# A nanobody interface with the Spt6 SH2 domain

The target was the SH2 domain of transcription elongation factor Spt6 from Emericella nidulans: PLFRPFNSTQAVEFLGSQSRGDVVIRPSSKGPDHLAVTWKVADGIFQHIDVLELDKENEFSVGRTLKVGGRFTYSDLDDLIFNHVKAMAKKVDEMMLHEKY

The starting binder was a 124-residue nanobody: QVQLVESGGGLVQTGDSLRLSCAASGRTFSINSMGWFRQAPGKERELVAAIGVRYGRTYYADFAKGRFTISRDNAKNMLYLRMSSLKPEDTAVYYCAAGTSPRGGLKPEDYDYWGQGTQVTVSS

This is the structural model for those sequences.
Amino acid sequence: PLFRPFNSTQAVEFLGSQSRGDVVIRPSSKGPDHLAVTWKVADGIFQHIDVLELDKENEFSVGRTLKVGGRFTYSDLDDLIFNHVKAMAKKVDEMMLHEKY
Amino acid sequence: QVQLVESGGGLVQTGDSLRLSCAASGRTFSINSMGWFRQAPGKERELVAAIGVRYGRTYYADFAKGRFTISRDNAKNMLYLRMSSLKPEDTAVYYCAAGTSPRGGLKPEDYDYWGQGTQVTVSS
């Protein structure tokens, strides 16, 4: 996944032509210490995940600590994508074996 | 261990566009950020734009916003700077730089490897 200079609408439009499970990392409307991850859950279904960046060294740096939902803490973007987003994708896949969401 | 070679500089007129390229070679797996700096005669080297290697986050100096675009081709290890609406004050030697710090940086001292520079001259 890559940073894209997209708002949420542009991210959804971009992901429309991408594979289920794909993500975009983008600016957040909540300010410069936030970023957002938009995730294509399924065709036509997208989720926006707000990420608070803590301990940033400068405007360019990714924060040393990333928080999601006030409870989940990750050490970098790889940690967040693999252990938060991909983990949720796996749970969604398991739920869809016989039933759709 | 990393070599950077810039190209694409030259003499252009006010209002023109120009694209600079930088080829990175060697042990490029250690690079975490890249940037373009410039230095005009009698001035200190200053950041133009920076980009993170892993995820592509970008940063632009105020004078570059809206006119310049930094981009990177990860497969080719190429860094680009597209400059549009060029002005005489953009006249400078432009340097490609690469840094190994995982946090990146916005100052020349944050960068470990430098190209020899390419001259951009913008006439009125």
């Amino acid at each position: 996944p890559l940073f894209r200079p997209f708002n949420s609408t542009q991210a959804v439009e971009f992901l429309g032509s991408q594979s289920r499970g794909d993500v975009v990392i983008r600016p957040s409307s909540k300010g410069p210490d936030h970023l957002a991850v938009t995730w294509k859950v399924a065709d036509g279904i997208f989720q926006h995940i707000d990420v608070l960046e803590l301990d940033k060294e400068n405007e360019f740096s990714v924060g040393r600590t990333l928080k999601v939902g006030g409870r989940f803490t990750y050490s970098d973007l790889d940690d967040l994508i693999f252990n938060h987003v991909k983990a949720m994708a796996k749970k969604v896949d398991e739920m869809m074996l016989h039933e759709k969401y | 261990q990393v070599q950077l070679v810039e190209s694409g500089g030259g003499l252009v007129q006010t209002g023109d566009s120009l694209r600079l390229s930088c080829a990175a070679s060697g042990r490029t797996f250690s690079i975490n950020s890249m940037g373009w700096f410039r230095q005009a005669p009698g001035k200190e080297r200053e950041l133009v734009a920076a980009i993170g290697v892993r995820y592509g986050r970008t940063y632009y100096a105020d004078f570059a916003k809206g006119r310049f675009t930094i981009s990177r081709d990860n497969a080719k290890n190429m860094l680009y700077l597209r400059m549009s609406s060029l002005k005489p004050e953009d006249t400078a030697v432009y340097y490609c730089a690469a840094g190994t710090s995982p946090r990146g940086g916005l100052k020349p001292e944050d960068y470990d490897y430098w190209g020899q520079g390419t001259q951009v001259t913008v006439s009125s």

The site comprised the target's N-terminal P1, L2 and F3, strand residues H34, L35 and E53, helical L77, and loop residues P32, K56 and N58 to V62. Numbering is sequential along each chain and follows no antibody scheme. All structures and binding effects here were model predictions, and experiments might show otherwise.

Initially, binder S33, A50, Y59 and L106 surrounded target F60, while binder Y55 and R57 lay against target F3. Each round mutated the template, meaning the best design up to that point.

## The CDR2 loop

In round 1, binding after G56->D + R57->F was predicted to be worse than the template's. Binder R57 had packed against target F3, formed a salt bridge with E53 and hydrogen-bonded to the S61 backbone, despite lying near the positive K56. Phenylalanine can supply neither polar interaction, and aspartate added charge where binder G56 had grazed target F3. No reliable pose emerged, and the two effects could not be separated.

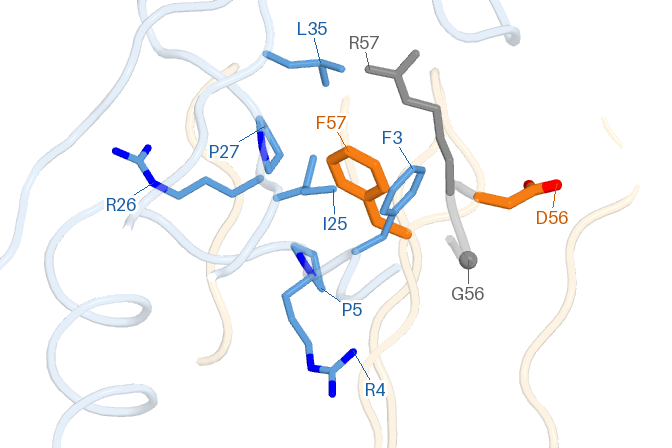
G56->D + R57->F near target F3, I25 and L35, with old side chains in gray, new ones in orange and target residues in blue. The close-ups each come from a single predicted structure, whose polar contacts are dashed; the description keeps to bonds found in a majority of the models.

The R54->N mutant of round 2 was expected to bind less avidly than the template. Binder R54 had formed a salt bridge with target D78, which a short, neutral asparagine cannot reproduce. That loss may have contributed, although the mutant's placement was uncertain.

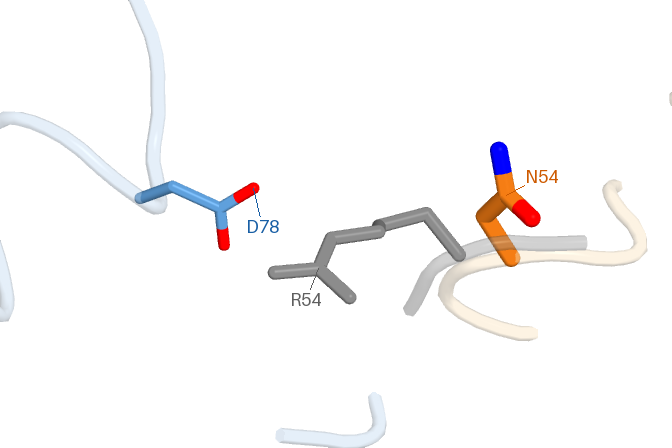
R54->N beside target D78.

In round 3, modelling placed R57->Q far below the template, with no dependable pose. Glutamine can still donate hydrogen bonds, but lacks arginine's reach and its charge for pairing with target E53. This single mutation suggested that polarity alone was insufficient here.

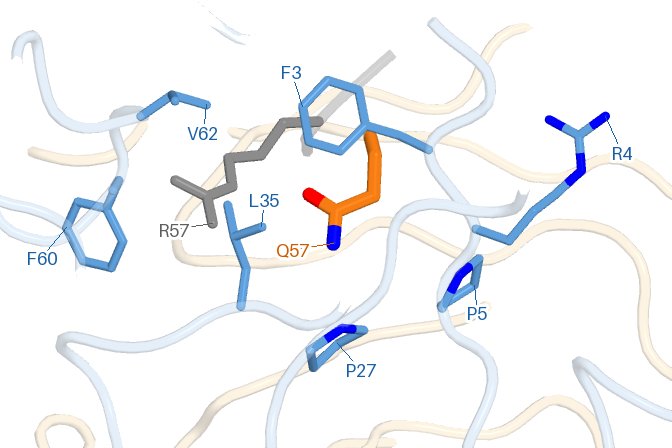
R57->Q with target F3, L35, F60 and V62.

Carrying I51->Y + R57->V, the modelled complex of round 4 appeared far less stable than the template's and had no settled geometry. Valine could not replace arginine's polar contacts, while tyrosine enlarged a CDR2 residue that had only brushed target F60. Either could have been responsible.

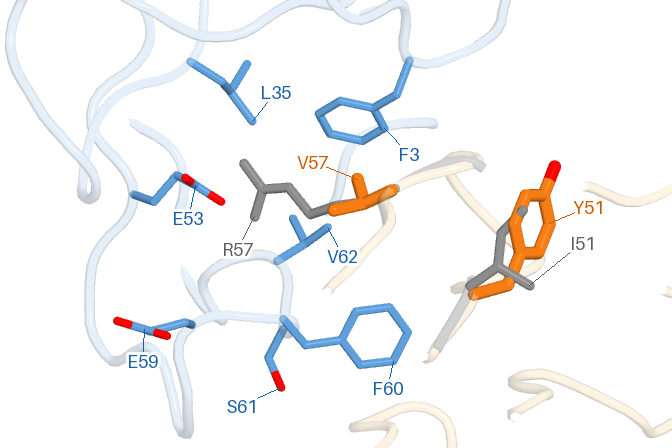
I51->Y + R57->V laid onto the earlier pose, near target F3, E53 and F60.

## CDR3 and CDR2 around target F60

With L106->V + P108->E in place, the round 5 binder was predicted to bind better, and it became the template. In CDR3, L106 had packed against target N58 and F60, whereas the shorter valine met E59 and F60. Binder position 108 made no persistent contact before or after. Binder Y55 exchanged target P1 and I25 for S61 and V62, and the salt bridge from binder R54 to target D78 disappeared. The smaller side chain may have allowed the binder to reseat, but neither mutation was tested alone.

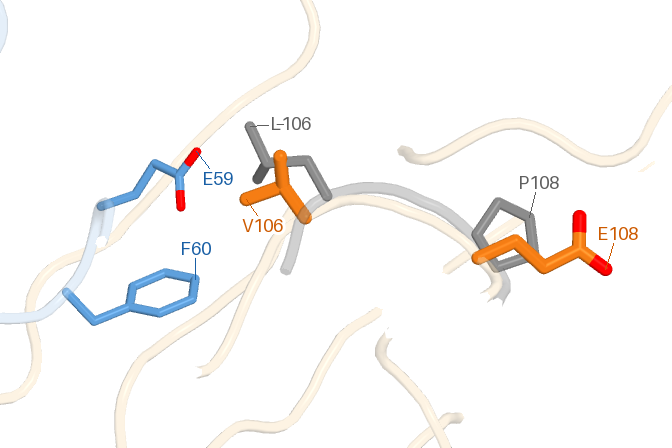
L106->V + P108->E by target E59 and F60, with the old binder laid onto the new pose.

In round 6, predicted binding after G52->E + R103->K was far worse than the template's, and the pose was unresolved. Binder G52 had skimmed target F60, so glutamate may have crowded that ring with a charged group. Binder R103 had made a backbone hydrogen bond to target N58, which lysine could in principle retain.

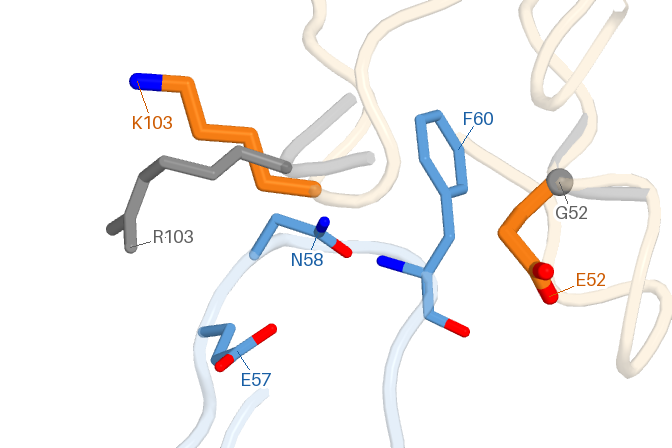
G52->E + R103->K laid onto the earlier pose, near target E57, N58 and F60.

The G99->N mutant of round 7 was expected to bind more avidly and replaced the template. Neither residue at this CDR3 position touched the target consistently, so contacts did not explain the gain. Asparagine may have restricted the loop's flexibility.

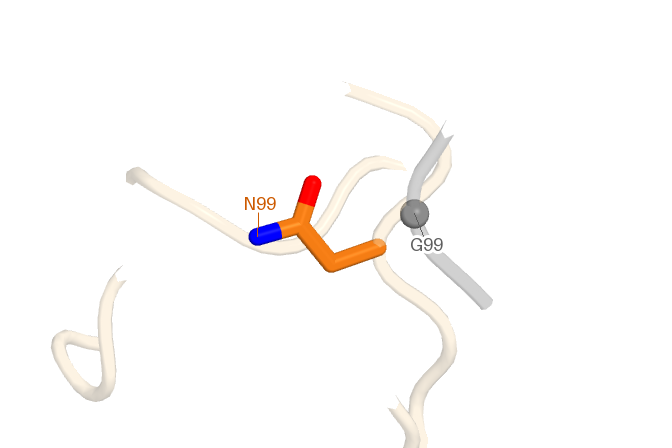
G99->N, with no target residue close enough to draw.

In round 8, the calculations put Y55->Q + G104->A far below the template, without a credible pose. Binder Y55 had packed against target F3, S61 and V62 and shared a backbone-to-backbone hydrogen bond with F3. Glutamine removed the ring that probably supported this arrangement, while alanine added a methyl group where binder G104 had grazed target N58.

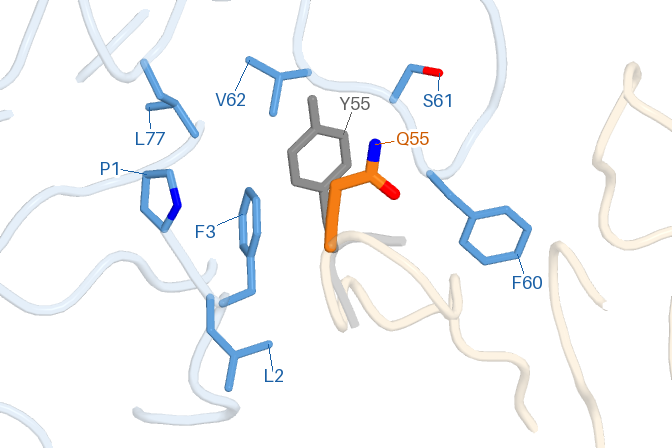
Y55->Q among target F3, S61, V62 and L77.

With G52->A + G105->S, the computed complex of round 9 appeared far less stable than the template's and could not be placed reliably. Both binder glycines had lain at the edge of target F60, with G105 also near E59. Even these small additions may have exceeded the available space or disfavored a backbone shape that glycine permits.

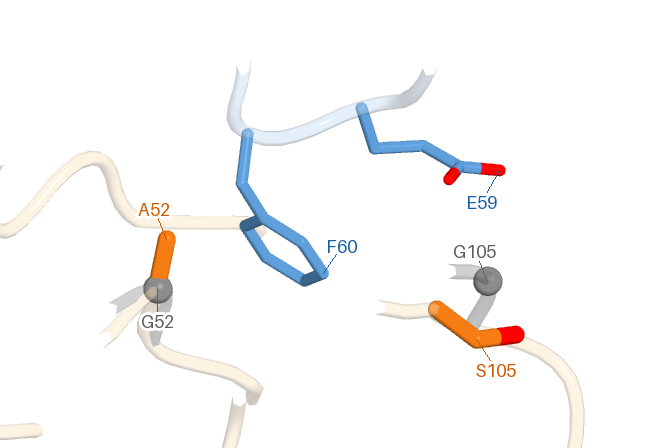
G52->A + G105->S laid onto the earlier pose, beside target E59 and F60.

Given Y59->P + S101->R, the round 10 binder was predicted to bind better and was carried forward as the template. Binder Y59 had by then packed only against target E59, whereas proline reached both E59 and F60. Its compact, rigid ring may have fitted this loop more closely. Binder position 101 had no lasting contact as serine or arginine, although a contribution from it could not be excluded.

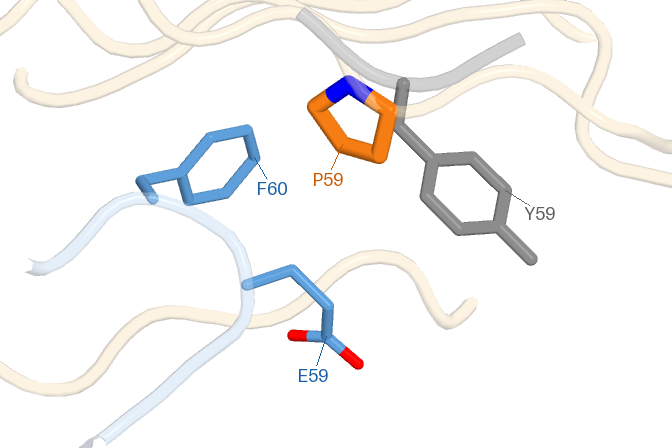
Y59->P against target E59 and F60.

## The flanks of the CDR2 contact

In round 11, computed binding after A50->F + V53->K was far worse than the template's, with no trustworthy pose. Binder A50 had packed directly against target F60, and a phenyl ring probably competed for the same space. Lysine also placed a charge where binder V53 had lightly touched the nonpolar target L2.

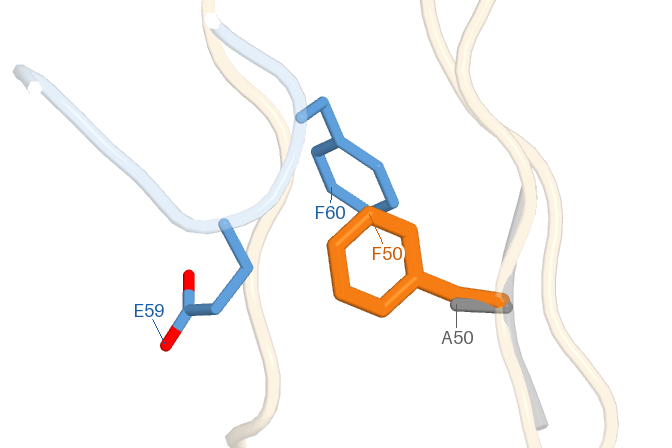
A50->F laid onto the earlier pose, next to target E59 and F60.

The R57->K + G105->D mutant of round 12 was expected to bind far less avidly than the template. Lysine kept the salt bridge to target E53, the hydrogen bond to S61 and the F60 contact, and packed against S61, but lost F3. The aspartate gained packing against target N58 and a hydrogen bond to the E59 backbone. However, binder Y55 lost its hydrogen bond to target F3 and the template's contact with L77. The new contacts apparently did not compensate for this loosening around F3.

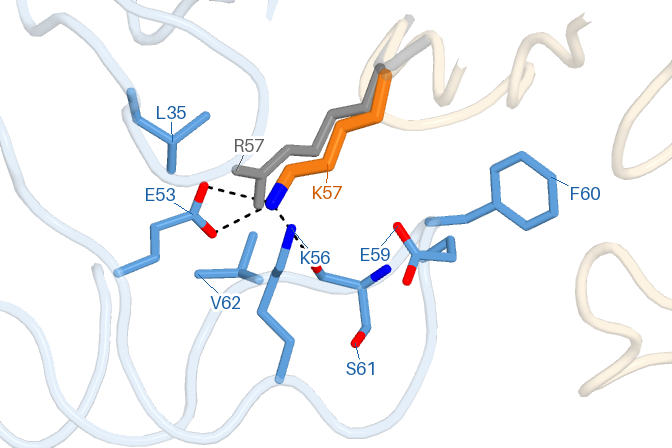
R57->K near target E53, K56, F60 and S61, with the old binder laid onto the new pose.

In round 13, the prediction for R54->G fell far below the template, and no firm pose was found. Binder R54 now only brushed target L2, its salt bridge already gone, so contacts hardly explained the result. Taken with round 2, this suggested that arginine might help maintain the shape or charge of CDR2.

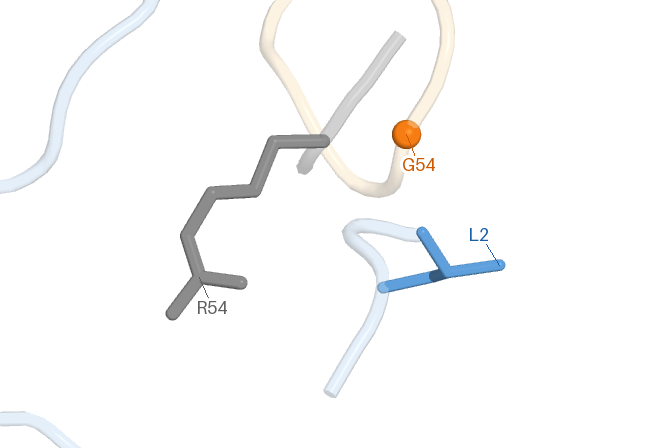
R54->G laid onto the earlier pose, beside target L2.

Bearing R57->K + G104->L, the modelled complex of round 14 appeared far less stable than the template's and lacked a clear pose. Lysine preserved charge but not the flat guanidinium group that may suit the aromatic target F3 and F60. Leucine also added bulk beside target N58, so the cause remained ambiguous.

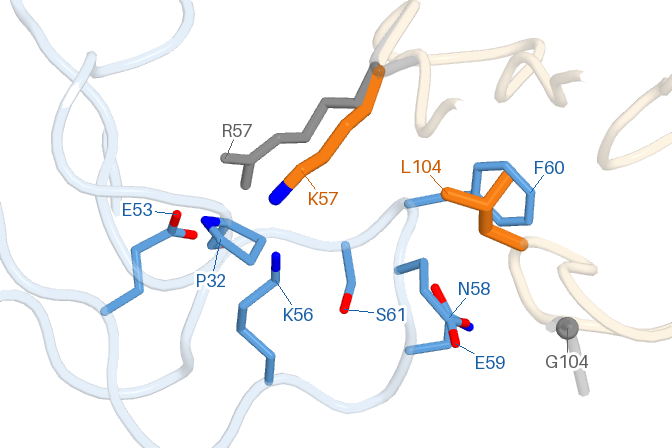
R57->K + G104->L laid onto the earlier pose, near target E53, N58 and F60.

## Binder position 55 and the CDR3 edge

With Y55->L + R57->H, the round 15 binder was predicted to bind far worse than the template. Both original residues had contacted target F3. Leucine offers no aromatic face, and the shorter, mostly neutral histidine is a poor partner for target E53. The resulting pose was too uncertain to interpret.

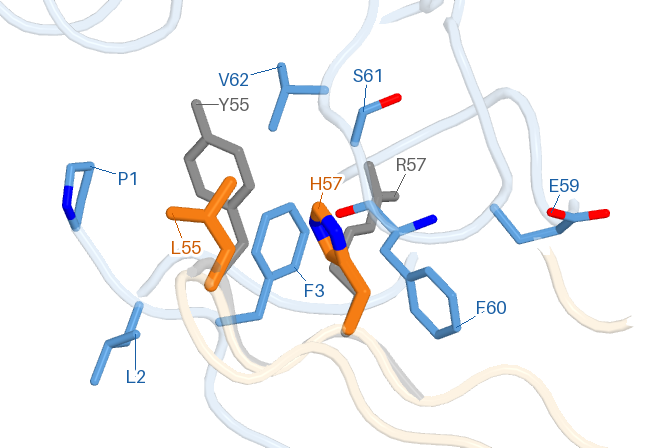
Y55->L + R57->H laid onto the earlier pose, near target F3, F60 and V62.

In round 16, expected binding after G104->L + Y111->F was far worse than the template's, with no convincing placement. Phenylalanine removed only a hydroxyl from a CDR3 residue at the fringe of target F60. Leucine beside target N58 was the larger chemical change, but it was never examined alone.

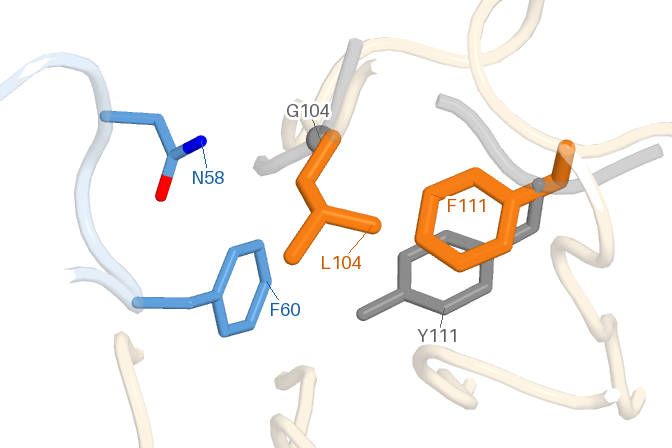
G104->L + Y111->F near target N58 and F60.

The G105->E + V106->L mutant of round 17 was predicted to bind far less avidly than the template. The restored leucine still packed against target E59 and F60, while the glutamate only grazed F60. Binder P59 lost target E59, and binder Y55 lost target L77. Extra bulk, or repulsion from target E59, may have unsettled the fit.

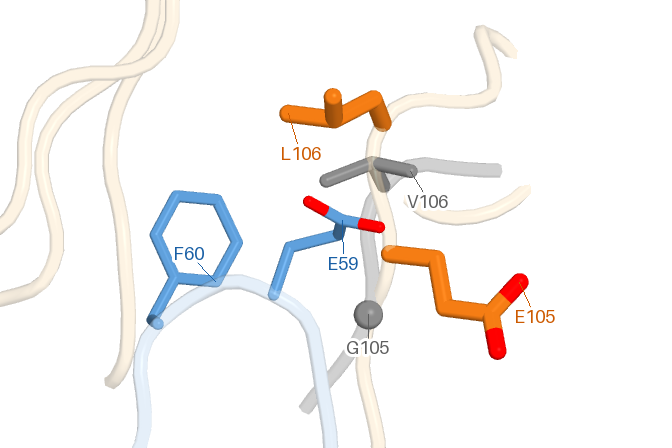
G105->E + V106->L against target E59 and F60.

In round 18, modelling placed Y55->I far below the template. Isoleucine still packed against target F3 but lost S61, V62, L77 and the backbone hydrogen bond. This single mutation suggested that hydrophobicity was insufficient without tyrosine's length and flat ring.

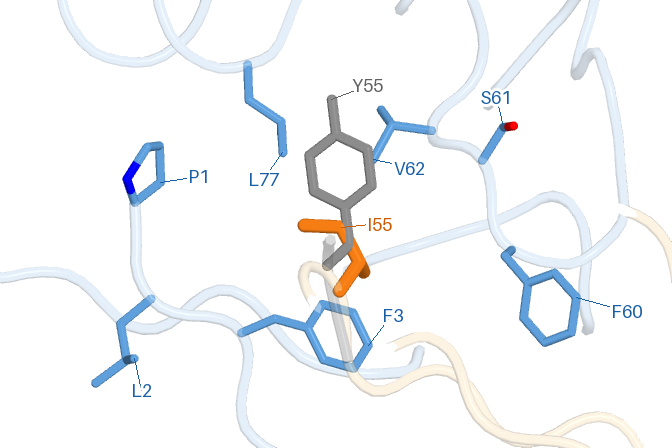
Y55->I among target F3, S61, V62 and L77.

Carrying R54->N + Y55->L, the computed complex of round 19 appeared far less stable than the template's. The pose shifted, with both new residues against target F3 and the leucine also against R26. Binder R57 gave up target F3, F60 and S61 and hydrogen-bonded to the H34 backbone, while binder G104 gained a backbone hydrogen bond to target N58. These contacts seemed a poor exchange for the original arrangement.

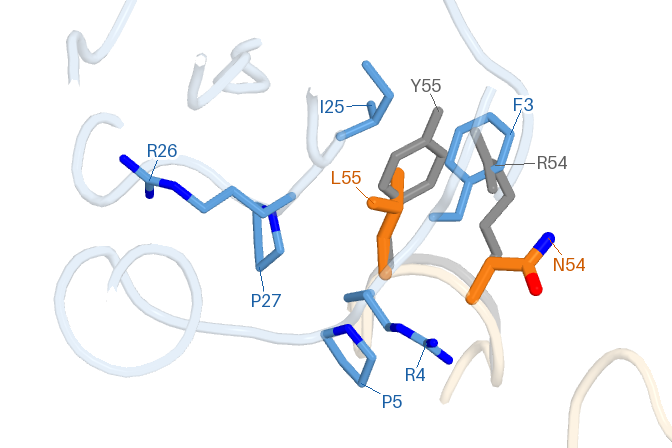
R54->N + Y55->L near target F3, I25 and R26, with the old binder laid onto the new pose.

## What the target wants from a binder

The best design was the round 10 template, carrying Y59->P + G99->N + S101->R + L106->V + P108->E. It had a confidently modelled interface and was predicted to bind far better than the starting nanobody.

Its sequence was: QVQLVESGGGLVQTGDSLRLSCAASGRTFSINSMGWFRQAPGKERELVAAIGVRYGRTPYADFAKGRFTISRDNAKNMLYLRMSSLKPEDTAVYYCAANTRPRGGVKEEDYDYWGQGTQVTVSS

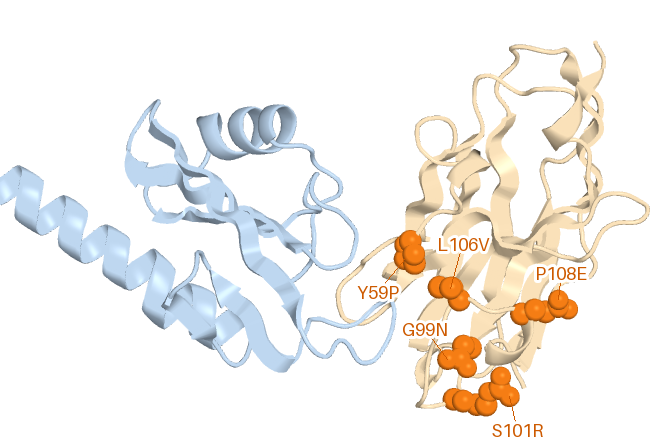
The final complex, with the target in pale blue, the binder in pale orange and side chains that differ from the start as orange spheres.

The predictions favored an interface built around target F3 and F60. At binder position 55 they favored tyrosine, spanning target F3, S61, V62 and L77 with its backbone bonded to F3. At position 57 they favored arginine, which combined packing on both aromatic rings with polar bonds to target E53 and S61. Target F60 was best accommodated by compact side chains, namely binder S33, A50, P59 and V106, although the last two arrived in paired mutations.

The predictions also supported keeping binder R54 and N99, for reasons the final contacts did not reveal. They disfavored replacing binder Y55 or R57, even with similar residues. On the weaker evidence of paired mutations, they argued against enlarging binder A50 or adding side chains to the glycines at 52, 104 and 105.